Q: What surface of the target does this nanobody cover? The target is a YggU family protein from the Parcubacteria group.

Target sequence: MYIKVEVLAGAKEESVEKTGCDSFVISVREKAEQNSANRRILELIRTEFGGRGVVVKIISGHHSPRKILSVEKPPPRRPAEEARKNPPEKRDLK

Starting nanobody: QVQLVESGGGLVQAGGSLRLSCAASGRTDIIAAMGWFRQAPGKEREFVAAINLISGRTYYADSVKGRFTISRDNAKNTVYLQMNSLKPEDTAVYYCAARSHMSGSYSNEEYYDYWGQGTQVTVSS

Structure prediction before any mutation:
Amino acid sequence: MYIKVEVLAGAKEESVEKTGCDSFVISVREKAEQNSANRRILELIRTEFGGRGVVVKIISGHHSPRKILSVEKPPPRRPAEEARKNPPEKRDLK
Amino acid sequence: QVQLVESGGGLVQAGGSLRLSCAASGRTDIIAAMGWFRQAPGKEREFVAAINLISGRTYYADSVKGRFTISRDNAKNTVYLQMNSLKPEDTAVYYCAARSHMSGSYSNEEYYDYWGQGTQVTVSS
Repeated sequence: MYIKVEVLAGAKEESVEKTGCDSFVISVREKAEQNSANRRILELIRTEFGGRGVVVKIISGHHSPRKILSVEKPPPRRPAEEARKNPPEKRDLK
Repeated sequence: QVQLVESGGGLVQAGGSLRLSCAASGRTDIIAAMGWFRQAPGKEREFVAAINLISGRTYYADSVKGRFTISRDNAKNTVYLQMNSLKPEDTAVYYCAARSHMSGSYSNEEYYDYWGQGTQVTVSS
């Protein structure tokens, strides 16, 4: 899925606020000209979308306060799919 | 721009169950999380439970873990609080709350921008 993000860099406090169906405003402490600002934005969004196995990428606006990110959540866990990923060689795990 | 309406409160015997509902209307597109707080007479309002509507993660006060379950129906913009094994100390006005902020503690009422008028829950011994 894609989300629109407006970034407020160099803020005193971090925040993430939902402003629409697919839109967010993010405040980060990192300065706008630092690569660390983009890394922190990706971390904050990944956390809020579930953390585990969530993949977040900047699709456009790498150097702009207005960015488009892609967010890919992991599929729901299913017993059959989980069994294929973890073969039953571990008999002591049941 | 967000209205919250609670329902399902009432009088119940200790050990009983009750299900609260909170329906959101208005600018529901800005809601990131919803939760429940409660206030007993003479006490400060306290956190009960919350759900992040994007991730689905839930949060509970220690006093209600294992007894209360928060859930949602995204199609109806509604959250529920299933309250089981009720105790007299659960007697309170229960408030639904919503927030657009995603950062910070879900137990901190300062991050909730929208509040319902509350529904009374009374648990008799």

A: It covers an exposed strand, the loop after it and a neighbouring helix. All structures here are predictions, and each outcome is computed from them rather than measured. Numbering is sequential along each chain, with no antibody scheme.

In the binder's CDR3, S100 and M102 pair backbone to backbone with target K18 and V16. CDR1 lies along target K18 to C21, and I54 in CDR2 rests against target K18, F24 and F49.

Q: Does the variant with S103F and Y106E outperform the starting design at binding?

A: No, it is predicted to underperform. Binder S103 hydrogen-bonds to the backbone of target V16. Phenylalanine spreads over target E14, S15, V16 and L44 but loses that bond, while Y106E removes a faint contact with target E48. Either swap could be responsible.

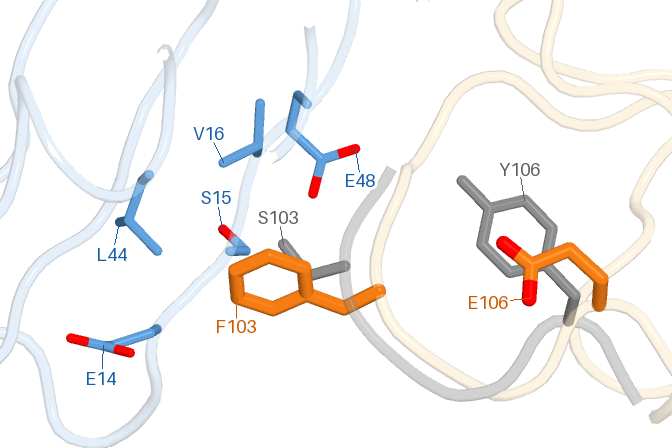
S103F and Y106E, with old side chains gray, new ones orange, and target E14, S15, V16, L44 and E48 blue. Dashes in these pictures mark polar contacts in a single prediction; the description keeps to bonds found in a majority of the models.

Q: Were the binder to carry I54W, how would it fare?

A: Likely worse than the start. Tryptophan keeps target F49 and reaches M1, but gives up isoleucine's packing against K18 and F24 and its backbone hydrogen bond to K73. Although binder M102 gains contact with target F49, the indole seems too large for this spot.

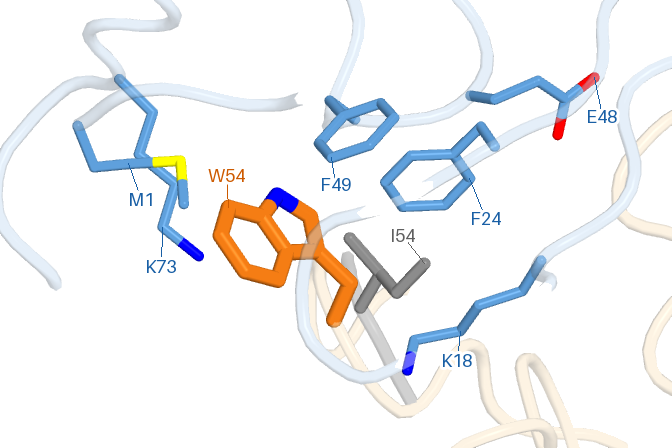
I54W among target M1, K18, F24, F49 and K73.

Q: Should A32R with S55I be considered a downgrade?

A: Yes, a large predicted downgrade. Originally binder A32 sits against target K18, and binder S55 against target F49. The variant cannot be placed reliably. Arginine beside a lysine may bring crowding and repulsion, but the round does not separate the swaps.

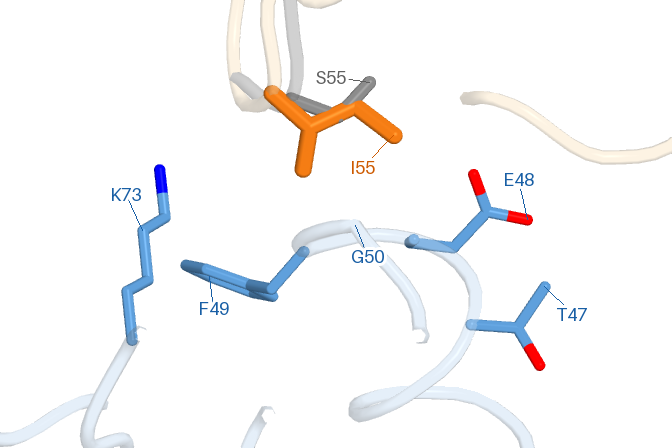
S55I overlaid on the earlier pose, near target E48, F49 and G50.

Q: Do S100L and S103Y together beat the start?

A: No, they are predicted to do far worse, with no dependable pose. The serines hydrogen-bond to target E17 and the V16 backbone, respectively. Bulkier replacements plausibly sacrifice those bonds and hold CDR3 away from the strand.

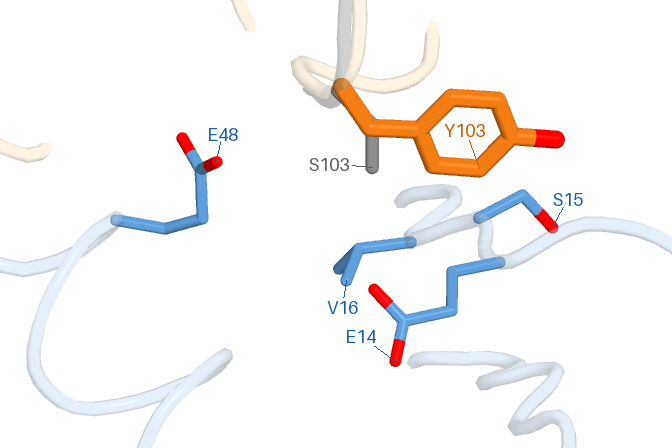
S103Y overlaid on the earlier pose, near target E14, S15, V16 and E48.

Q: How would the binder fare with H101L?

A: Likely better, and this becomes the current lead. Histidine grazes target V16 and E17, and leucine grazes those and S15. Elsewhere, binder S100 now packs against target E17, and binder R57 against target N86. Leucine touches so little that it may help indirectly, by settling the loop.

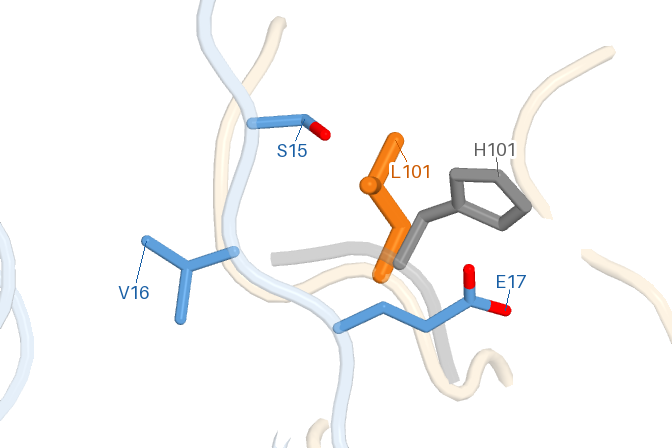
H101L beside target S15, V16 and E17, with the old binder overlaid on the new pose.

Q: Is adding S100W and S103Y a step down from the current lead?

A: Yes, a steep one in the predictions, leaving the binder's placement uncertain. The small serines hydrogen-bond to target E17 and V16, and large rings probably cannot reproduce that close polar fit.

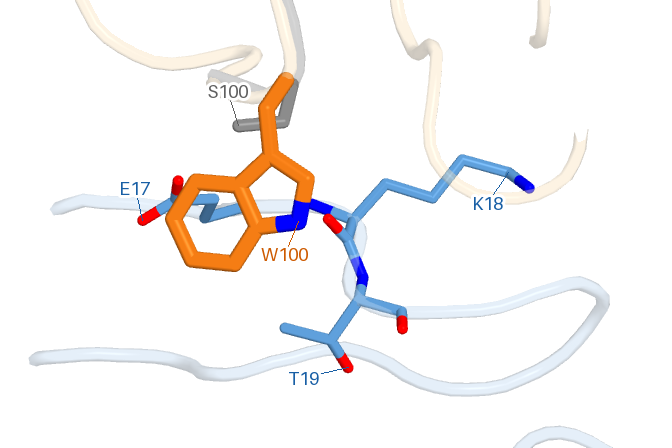
S100W overlaid on the earlier pose, near target E17, K18 and T19.

Q: Does N108I outperform the current lead?

A: No, it is expected to bind far worse. Binder N108, in CDR3, has no consistent target contact, yet the variant has no convincing pose. The contacts do not explain this.

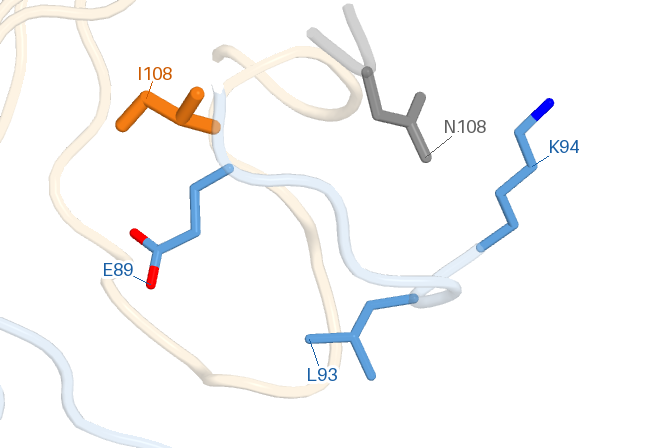
N108I overlaid on the earlier pose, near target E89, L93 and K94.

Q: Were the binder to carry L101F, how would it compare?

A: Likely worse. Phenylalanine presses against target S15 and E17, which leucine only brushes, and binder R57 loses target N86. More contact at this position does not appear to mean a better fit.

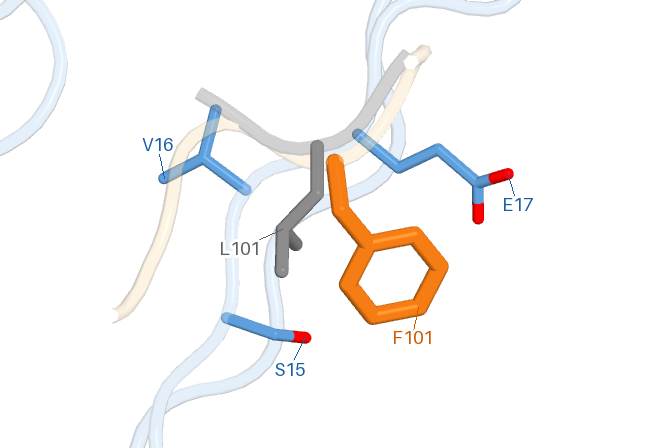
L101F beside target S15, V16 and E17.

Q: Would S55L with E110W count as a downgrade?

A: No, the prediction is essentially a lateral move, and neither swap is kept. Binder L55 rests on target F49 and G50, which serine only skims, while position 110 stays off the target. The pose shifts, losing binder I54's bond to target K73 and binder R57's contact with target N86, so gains and losses may cancel.

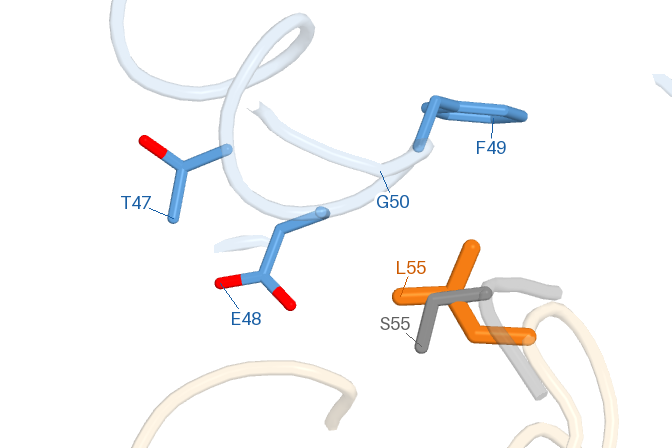
S55L beside target T47, E48, F49 and G50.

Q: Does I30V improve on the current lead?

A: No, they are predicted to perform alike, so isoleucine stays. Binder I30 lies against target T19, whereas the shorter valine just brushes K18, T19 and G20. Binder R57 also leaves target N86, suggesting that neither contact is decisive.

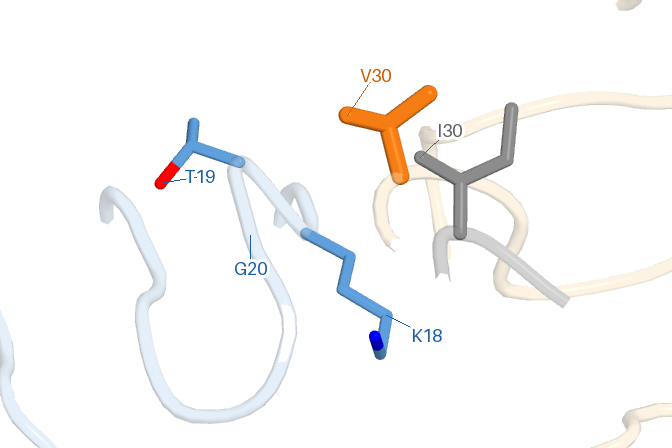
I30V beside target K18, T19 and G20.

Q: How would L101Y fare?

A: Likely worse. Tyrosine leans on target E17, the pose moves, and binder R57 loses target N86. Histidine, phenylalanine and tyrosine all trail leucine, which suggests an aliphatic side chain suits this position better than a ring.

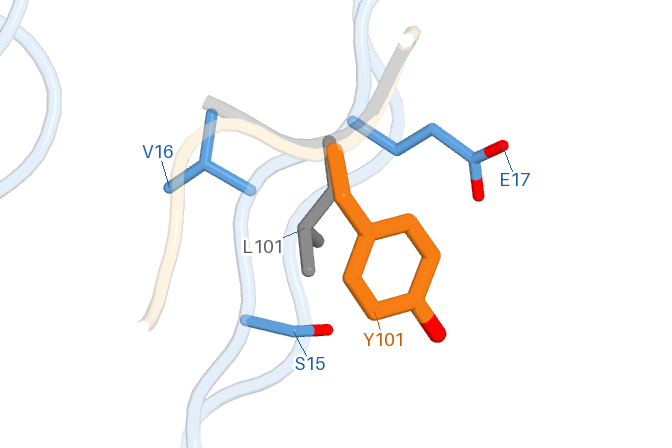
L101Y beside target S15, V16 and E17.

Q: Should A33G with Y59F be considered a downgrade?

A: No, it is a predicted upgrade, and both swaps join H101L in the current lead. Binder position 33 has no regular target contact either way, and Y59F removes a slight touch on target P87. The pose shifts, bringing binder M102 onto target F49 and taking binder R57 off target N86. The added hydrophobic packing may help, but neither swap can be credited alone.

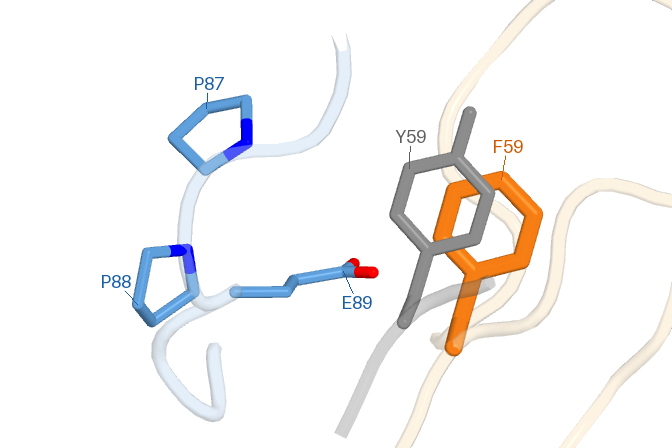
Y59F near target P87, P88 and E89.

Q: Does the variant with I30R and N52R outperform that design?

A: No, it underperforms in the prediction. Binder R30 still lies against target T19, and binder R52 turns a marginal contact with target E48 into a salt bridge. Binder I54 and M102 also gain packing against target F24 and K18, respectively. These apparently favorable contacts leave the decline unexplained.

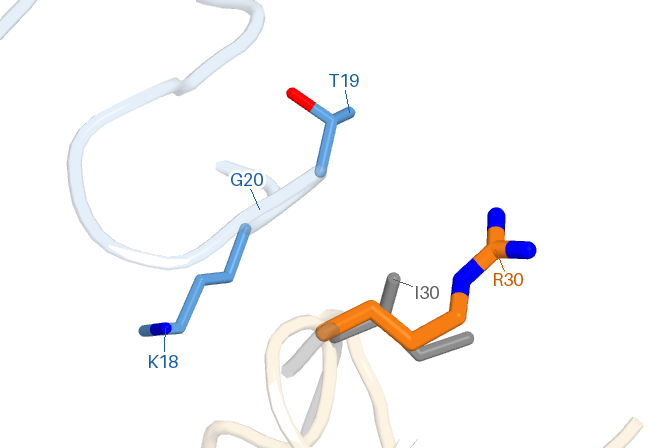
I30R beside target K18, T19 and G20.

Q: Were the binder to carry S100G and S107R, how would it do?

A: Likely far worse, with no trustworthy pose. Binder S100 bonds to target E17 and K18, while binder S107 has no lasting contact. Glycine removes the hydroxyl and may loosen the paired backbone, though the arginine could also contribute.

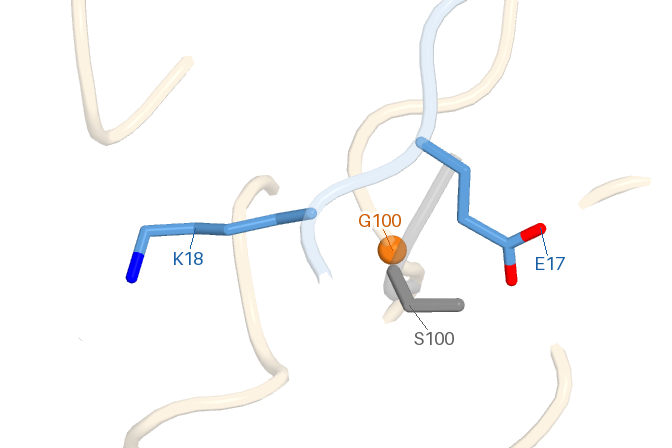
S100G overlaid on the earlier pose, near target E17 and K18.

Q: Is I31W a downgrade?

A: Yes, predicted binding is weaker. Both side chains only graze target K18, and binder D29 loses its packing against target C21. The ring may disturb CDR1 while adding nothing to the interface.

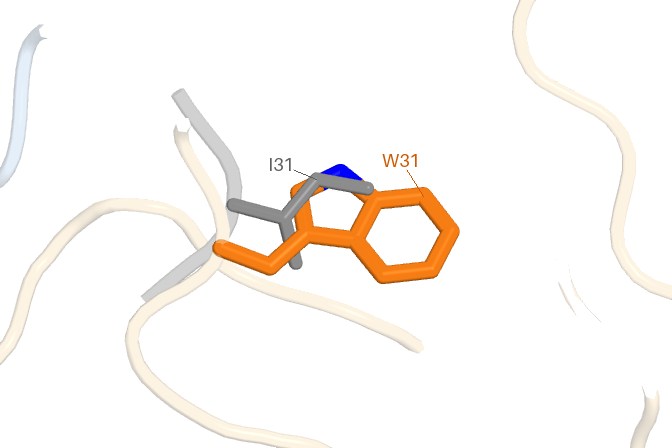
I31W, with no target residue close enough to be drawn.

Q: Do N52S and S103T together outperform the current lead?

A: Yes, they are predicted to, and both are carried forward. Binder S52 drops a faint contact with target E48. Binder T103 keeps serine's contact with target S15 and its side-chain bond to V16, and adds packing against V16 and E48. Its backbone pairing with V16 is gone, however, and binder D113 comes near the like-charged target E17. Threonine's retained hydroxyl and extra methyl offer a plausible reason, but N52S may share the credit.

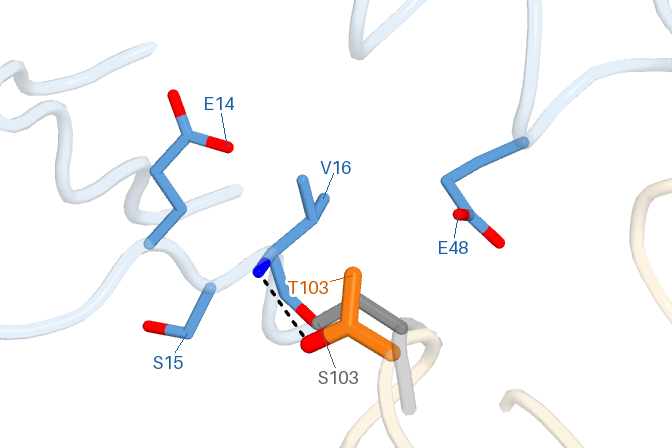
S103T among target E14, S15, V16 and E48.

Q: How would the binder fare with S55G and S100G?

A: Likely far worse, and no clear binding arrangement emerges. Binder S55 only skims target E48, F49 and G50, whereas binder S100 bonds to target E17 and K18. That makes S100G the stronger suspect, although either glycine could make its loop too flexible.

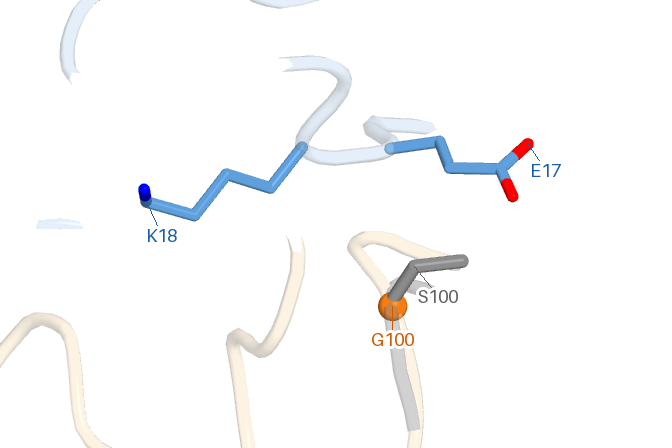
S100G overlaid on the earlier pose, beside target E17 and K18.

Q: Should D29V with A32Q be considered a downgrade?

A: Yes, a severe one by prediction, without a reliable pose. Binder D29 bonds through its backbone to target K18 and rests on G20 and C21, while binder A32 also meets K18. Branched valine might distort the loop, or glutamine might crowd the lysine.

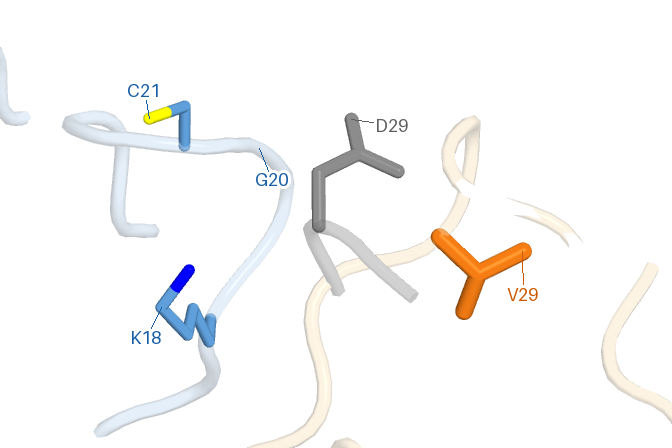
D29V overlaid on the earlier pose, near target K18, G20 and C21.

Q: Which design is best overall?

A: The one carrying A33G, N52S, Y59F, H101L and S103T. Its interface is modelled with confidence, and its predicted binding is far better than the starting design's.

Final sequence: QVQLVESGGGLVQAGGSLRLSCAASGRTDIIAGMGWFRQAPGKEREFVAAISLISGRTFYADSVKGRFTISRDNAKNTVYLQMNSLKPEDTAVYYCAARSLMTGSYSNEEYYDYWGQGTQVTVSS

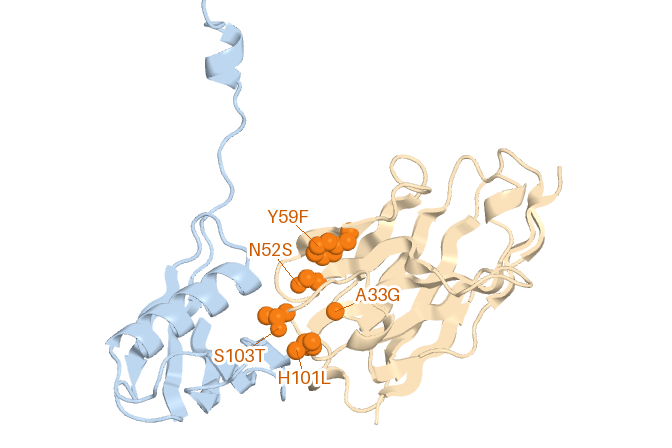
The whole final complex, with the target pale blue, the binder pale orange and side chains that differ from the start as orange spheres.

Q: What does this target want from a binder?

A: The predictions favor a CDR3 paired closely with the target's V16 to K18 strand. That means serine at binder position 100 to bond with target E17, leucine in preference to a ring at 101, and a small hydroxyl-bearing residue such as threonine at 103. Binder M102, which is never varied, pairs with target V16 and reaches across F24, E48 and F49.

Beside that core, they favor a moderately sized hydrophobe, isoleucine, at binder position 54 against target K18 and F49. In CDR1, binder D29 and the small A32 hold the target's K18 to C21 stretch, and position 30 accepts isoleucine or valine.

They disfavor tryptophan at binder positions 31 and 54, and isoleucine at 108. Every variant that replaces S100, enlarges A32 or puts a ring at 103 also falls behind, although each carries another swap. Extra contact, even a salt bridge, does not guarantee better predicted binding, and the favored swaps are modest ones that preserve the fit along the strand.